Mutating a nanobody against a GT-D fold-like protein

The target is a GT-D fold-like domain-containing protein from Bacillaceae: MKQLTTEQVIHAIRTAVENKAPLSLVRIGDGENIVLAQQSVWPLKRIYQETWAKKAKKGKKGIFLPDIHLRNHMVKAVKNADIVGLLPNNDQKINAPSYLKRPLTNKIFAHFKLSPKVTCDATVMRECADNKHFWEIFRGKKILVMYEQAELWAEVLKRKYGVNVTMAIPFTHYNQLQSSMKTIQKSKQTFDVALLACGVNSVPLAYEIVRRTGKVAIDFGKPAKFMVLSH

The starting binder is a nanobody: QVQLQESGGGLVQSGGSLRLSCAASRNDVDIMWMGWYRQAPGNQRELVASIRHDGITRYVDSVKGRFTISRDIAENTVYLQMNSLNPEDTAVYYCKGLIYFNGQFNAYWGKGTQVTVSS

The predicted pose of the binder on its target:
Amino acid sequence: MKQLTTEQVIHAIRTAVENKAPLSLVRIGDGENIVLAQQSVWPLKRIYQETWAKKAKKGKKGIFLPDIHLRNHMVKAVKNADIVGLLPNNDQKINAPSYLKRPLTNKIFAHFKLSPKVTCDATVMRECADNKHFWEIFRGKKILVMYEQAELWAEVLKRKYGVNVTMAIPFTHYNQLQSSMKTIQKSKQTFDVALLACGVNSVPLAYEIVRRTGKVAIDFGKPAKFMVLSH
Amino acid sequence: QVQLQESGGGLVQSGGSLRLSCAASRNDVDIMWMGWYRQAPGNQRELVASIRHDGITRYVDSVKGRFTISRDIAENTVYLQMNSLNPEDTAVYYCKGLIYFNGQFNAYWGKGTQVTVSS
Repeated sequence: MKQLTTEQVIHAIRTAVENKAPLSLVRIGDGENIVLAQQSVWPLKRIYQETWAKKAKKGKKGIFLPDIHLRNHMVKAVKNADIVGLLPNNDQKINAPSYLKRPLTNKIFAHFKLSPKVTCDATVMRECADNKHFWEIFRGKKILVMYEQAELWAEVLKRKYGVNVTMAIPFTHYNQLQSSMKTIQKSKQTFDVALLACGVNSVPLAYEIVRRTGKVAIDFGKPAKFMVLSH
Repeated sequence: QVQLQESGGGLVQSGGSLRLSCAASRNDVDIMWMGWYRQAPGNQRELVASIRHDGITRYVDSVKGRFTISRDIAENTVYLQMNSLNPEDTAVYYCKGLIYFNGQFNAYWGKGTQVTVSS
């Protein structure tokens, strides 16, 4: 297992983009752990004790728990990812109990026999978003964005970073995945790279985009919200 | 320190077959993606087939059904089986690998191998 620095992540993405090669980067935080833990390492009764899960049971986290199909979809996505973002044992960046972070990830990965060859910090995109060399990758490239406020995020990316966003898909819930993928696949010639800020749904989306289009798909995460709020 | 070497090119009659091989010079690298490209005289180099580390293959339409890309993980070698060849397939064929080596993810090219299809 090779853990990449932020600069090595930027370099890997640049290499894939410049060579028009597929690459998926997915990230595993506390929310992803809760979805993956369903009836694998925790019974559902244990899952529902978590505040995050109570919100997801009501549809707030872009999913509707319980969802074992989504769990299995995420397992497949992690298994086939090129880079998997993992929280360090001492993570202080994610507002969640420590037992929901790396310790739970380790139990899940042991259960599903997941052993990513290439990893990075799950919060790597916070550093990438502030790094000009990251944004230089997309110069002259066509970008798909997926986020609940995709049009606003596209506007920020165009204005602040000069990114050519050619496709913006609002995405709020897992039940949109299949219809969104139909649109994406029909329009695969309109983009080179997908930036995804769809919560836990970014994991299966990155997998499906790479699998169906052969493009680069990046689980960008929370920095998209920060960009929109500070705009 | 990472080199890719093609082999298996040559002269073949129309309708014939060839199998190209691409071997990495080291077995201590992580090959994440391999592609076969071709370049006919006066044209740009174009991708014809690729294989990803998880086994997913992709082909351009002009070779679909005739060409098959595969790999031997143990030998760190990728193959291109080319069947039903026609003169339009005549080109120098190159392999490209996207490879983790020394903590870096880079593209590496082979030297190329000539394929000539006579009518």

Residues are numbered sequentially along each chain, not by an antibody scheme. Initially, the binder's CDR1 and CDR2 loops cover target A21, P22, N80 and D82, with CDR2 also reaching the helix end around R211. CDR3 follows the target helix from Q8 to N19 and touches L4 and V118. Every structure and binding effect here is computed rather than measured. Each round mutates the best design so far, called the reference.

1. If we swap in D54→N, does the binder hold the target any differently? Yes, it is predicted to hold far better, and this becomes the reference. In CDR2, aspartate only rests against target N80, whereas asparagine also hydrogen-bonds to it. Binder I56 and R58 lose contact with target R211 and G214, respectively. Shedding a negative charge near the target's acidic D82 may matter more than the new bond.

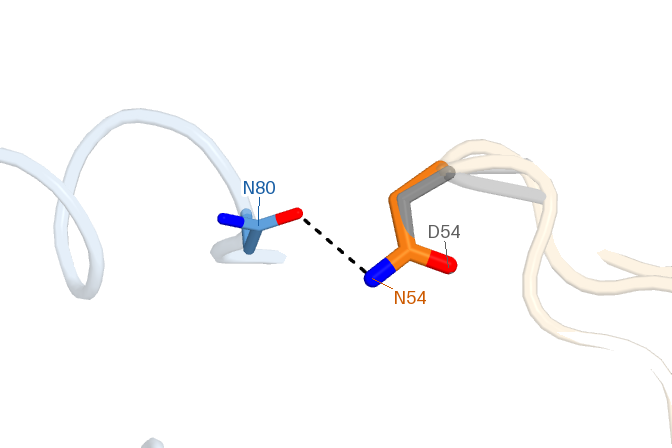
D54→N beside target N80, with the old side chain gray, the new one orange and the target blue. Dashes in these pictures mark polar contacts in a single prediction; only those that persist from model to model count as bonds in the text.

2. Could K96→D with Q104→H cost the binder some grip? Yes, the predicted grip loosens sharply, so the reference stays. In CDR3, K96 hydrogen-bonds to target N19, while Q104 grazes target Q8 and H11. The variant cannot be placed reliably. A short, acidic aspartate plausibly fails to replace lysine's bond, but the two mutations cannot be separated.

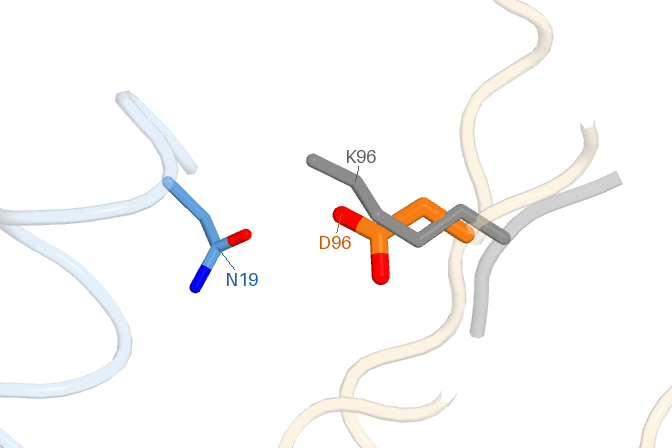
K96→D beside target N19.

3. R58→I: keep or toss, binding-wise? Toss; predicted binding is much worse. This CDR2 arginine hydrogen-bonds to the backbone of target R211, whereas isoleucine only brushes target G214. Binder I56 and L98 gain packing, which apparently cannot replace a long, polar side chain reaching the helix end.

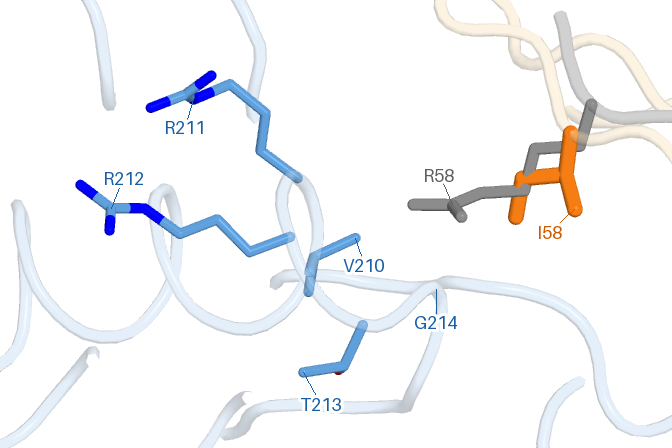
R58→I beside target V210 through G214.

4. If the Y100→L variant were made, would it lose grip? No, its modelled grip is about the same, and the reference is unchanged. The CDR3 tyrosine lies against target L4, A12 and V118. Leucine keeps only V118, while binder L98 gains target T15. This largely nonpolar patch seems to tolerate a smaller hydrophobic residue.

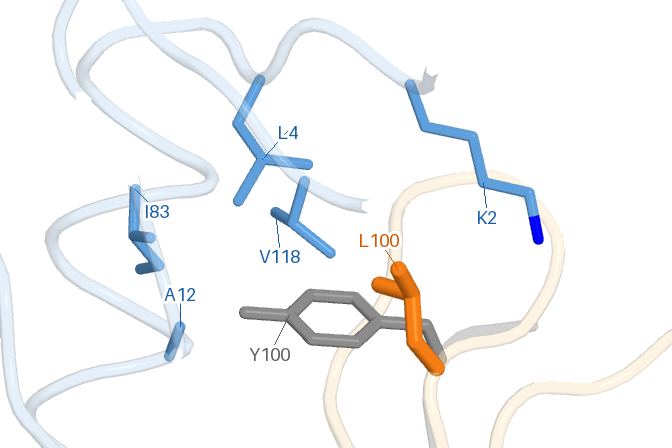
Y100→L among target L4, A12 and V118.

5. Does swapping in L98→H change the binder's hold? Yes, it is predicted to lose much of it, so leucine stays. This CDR3 position moves from target N19 to A16 and A21. Hydrogen bonds from binder H53 to target D82 and from the binder's F105 backbone to target T15 disappear. A polar ring may fit poorly against these alanines and unsettle other contacts.

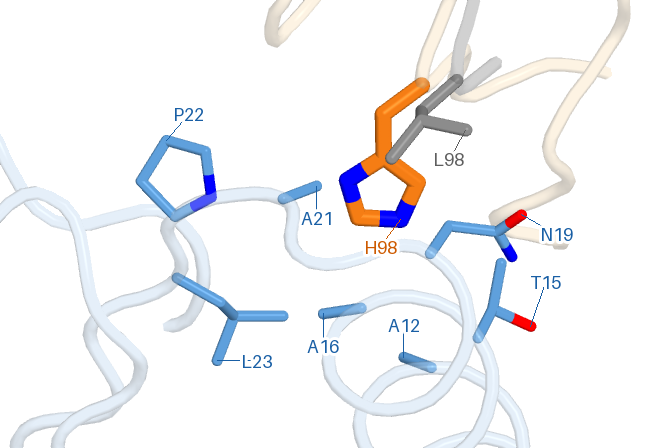
L98→H among target A16, N19 and A21.

6. Could A107→S weaken the grip? Yes, the computed grip loosens greatly, and the mutation is dropped. At this CDR3 position, both alanine and serine merely skim target T15 and N19. The contacts do not explain the loss.

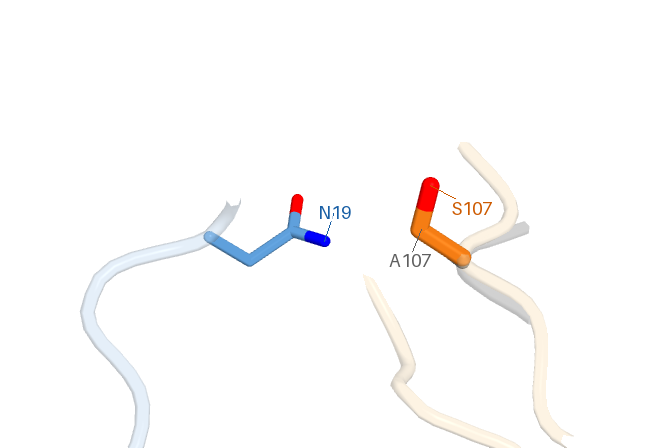
A107→S beside target N19.

7. H53→T: keep or toss? Toss; binding is expected to be far worse. The CDR2 histidine sits against target N80 and hydrogen-bonds to its backbone and to target D82. With threonine, no dependable bound arrangement emerges. Its short, branched side chain probably cannot span those partners.

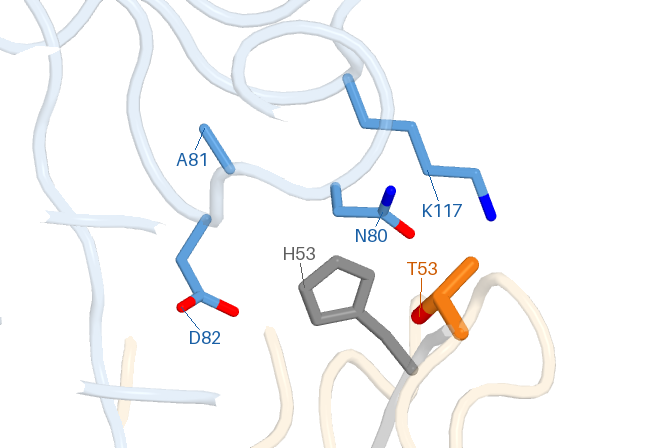
H53→T near target N80, A81 and D82.

8. Would a variant with M32→R and N106→S lose grip? No, its predicted grip tightens, making it the new reference. In CDR1, methionine's packing against target D82 gives way to a salt bridge, though the arginine also nears the positive target K117. In CDR3, serine gives up a hydrogen bond to target H11. Elsewhere, CDR3 loses some packing while CDR2 gains contacts with target V210, R211 and R212. The salt bridge may help, but neither mutation is tested alone.

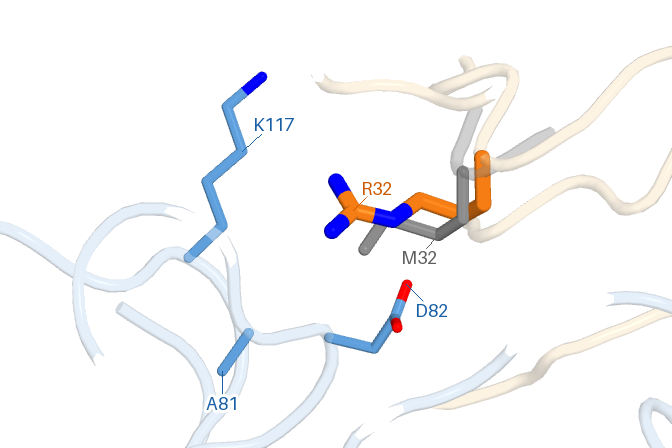
M32→R near target D82 and K117.

9. With Y100→W swapped in, does the binder hold differently? Yes, its modelled hold weakens, so the reference stands. Tyrosine now touches target K2 and V118, while tryptophan covers target L4, A12 and V118. Two salt bridges vanish: binder D30 to target K117, and binder R32 to target D82. The bulkier ring may gain packing at CDR1's expense.

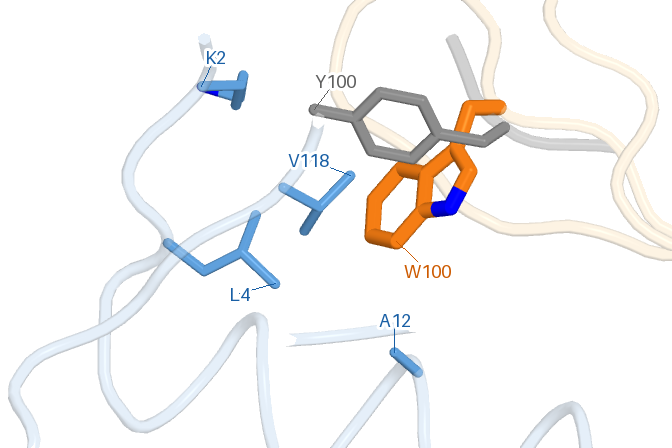
Y100→W among target K2, L4, A12 and V118.

10. Could D30→S, M34→I, I56→D and Y100→F together cost some grip? No, the grip is predicted to tighten, and all four enter the reference. Phenylalanine keeps target K2 and V118 and adds L4. In CDR1, S30 gives up the salt bridge to target K117, and position 34 makes no lasting contact before or after. In CDR2, D56 only grazes target R211, where isoleucine packed. Binder R32 also loses its bridge to target D82. A better nonpolar fit could contribute, but no single mutation can be credited.

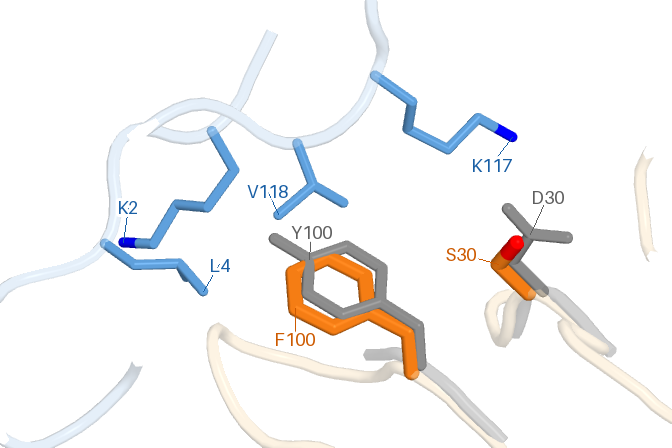
Y100→F and D30→S near target K2, L4, K117 and V118.

11. H53→R, N54→S, Q104→K and A107→Q: keep or toss? Toss; computed binding falls steeply. In the reference, binder H53, N54 and Q104 hydrogen-bond to target D82, N80 and H11, respectively, and binder A107 rests on target N19. The variant has no trustworthy placement. Positions 53 and 107 are reasonable suspects, since each has already proved sensitive alone.

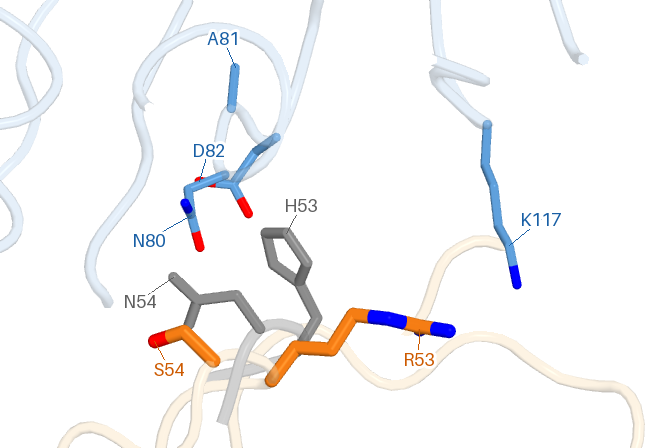
H53→R and N54→S near target N80, D82 and K117.

12. If H53→F and L98→R were made together, would the binder lose grip? Yes, a great deal by prediction, so neither is kept. Phenylalanine lies against target N80 and D82 but cannot make histidine's hydrogen bond. Arginine trades leucine's packing on target T15 and A21 for hydrogen bonds to T15 and the A12 backbone, plus contact with A16. These new bonds apparently do not repay what the pair gives up.

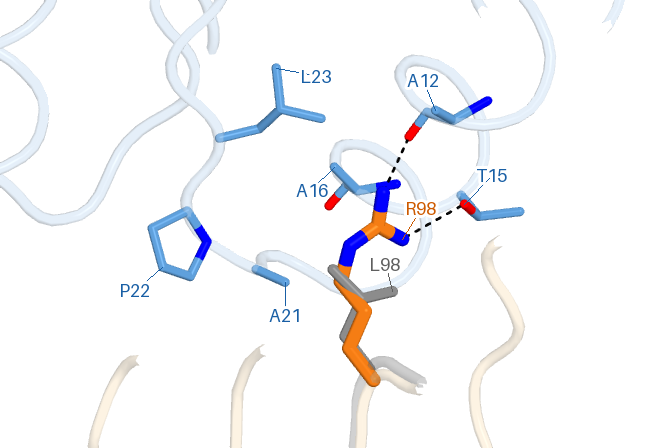
L98→R among target A12, T15, A16 and A21.

13. If we swap in R32→M, N54→T, D56→E and G103→L, does the hold change? Not really; it is predicted to be much as before, and the reference remains. Binder M32, T54 and E56 rest against target D82, N80 and R211, respectively, without asparagine's hydrogen bond. In CDR3, L103 exchanges glycine's backbone bond to target Q8 for packing on target K2 and L4. Binder S30 gains a hydrogen bond to target K117. Gains and losses may cancel.

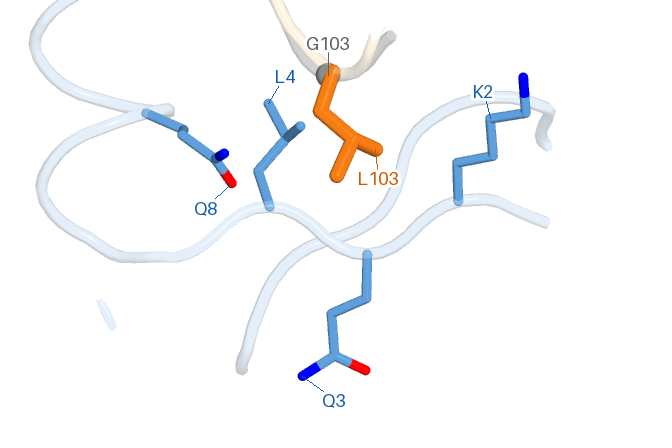
G103→L near target K2, L4 and Q8.

14. Could R52→F, H53→Q, G103→R and F105→H loosen the grip? Yes, the expected grip is far weaker, and the set is discarded. In the reference, CDR2's R52 forms a salt bridge with target D82, bonds to the N80 backbone and touches P22 and V210. Binder H53 also bonds to D82. The binder's G103 and F105 backbones bond to target Q8 and H11, and the F105 ring meets target A12 and V118. The variant cannot be positioned with confidence, perhaps because both loops are disturbed at once.

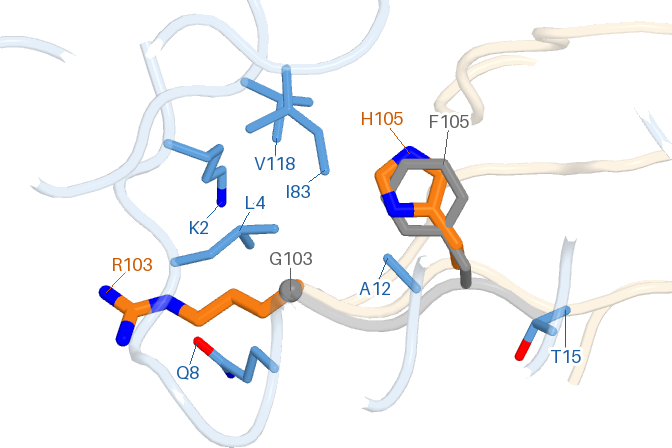
F105→H and G103→R near target Q8, A12 and V118.

15. R32→F, N54→G, Q104→L and A107→V: keep or toss? Either; predicted binding is about the same, so the reference is retained. Binder F32 replaces a like-charge approach to target K117 with packing on target D82 and V118. Binder G54 and L104 lose hydrogen bonds to target N80 and H11, though leucine still lies against H11, and V107 keeps alanine's contact with target N19. Elsewhere, binder R58 loses its bond to target R212, while binder H53 and D56 gain bonds to target A81 and Y207. These exchanges seem to balance.

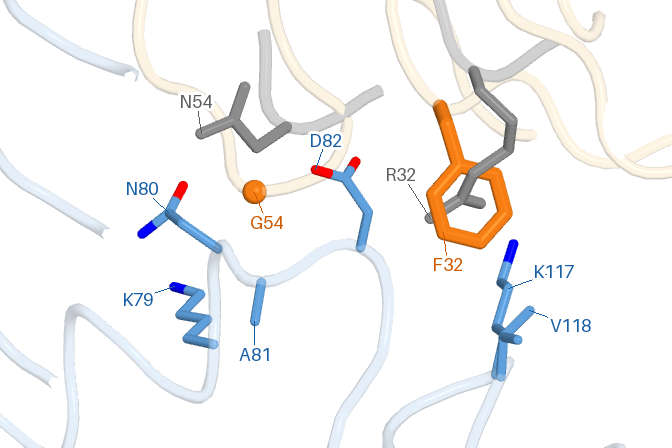
R32→F and N54→G near target N80, D82, K117 and V118.

The best design comes from round 10 and carries D30→S, M32→R, M34→I, D54→N, I56→D, Y100→F and N106→S. It is predicted to bind far better than the start, with a confidently modelled interface: QVQLQESGGGLVQSGGSLRLSCAASRNDVSIRWIGWYRQAPGNQRELVASIRHNGDTRYVDSVKGRFTISRDIAENTVYLQMNSLNPEDTAVYYCKGLIFFNGQFSAYWGKGTQVTVSS

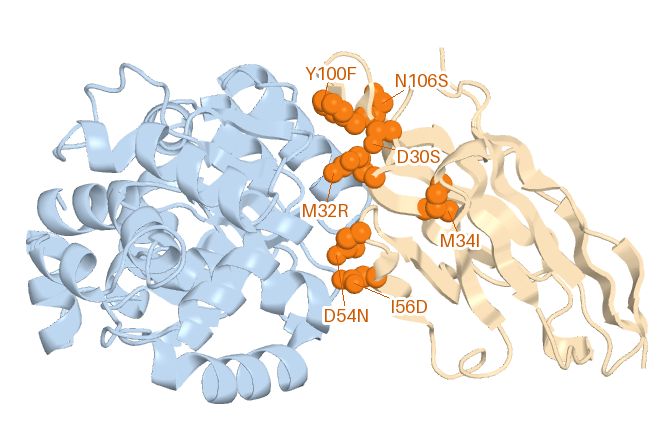
The final complex, with the target pale blue, the binder pale orange and the mutated side chains as orange spheres.

The predictions favor a polar CDR2 around target N80 and D82, with binder R52 supplying a salt bridge, H53 a hydrogen bond and position 54 an uncharged residue. Asparagine there gives the only gain traced to one mutation, although threonine and glycine are tolerated in combinations. Binder R58 suits the backbone near target R211 and R212, and binder W33 covers target A21 and P22, though it is never varied.

In CDR3, they favor K96 bonding to target N19, nonpolar residues at binder positions 98, 105 and 107, and a moderately sized hydrophobic residue at 100. Binder positions 32 and 56 appear more forgiving. They disfavor aspartate at 54, isoleucine at 58, tryptophan at 100 and serine at 107, and every variant that replaces H53 or puts a polar residue at 98 is predicted to bind far worse.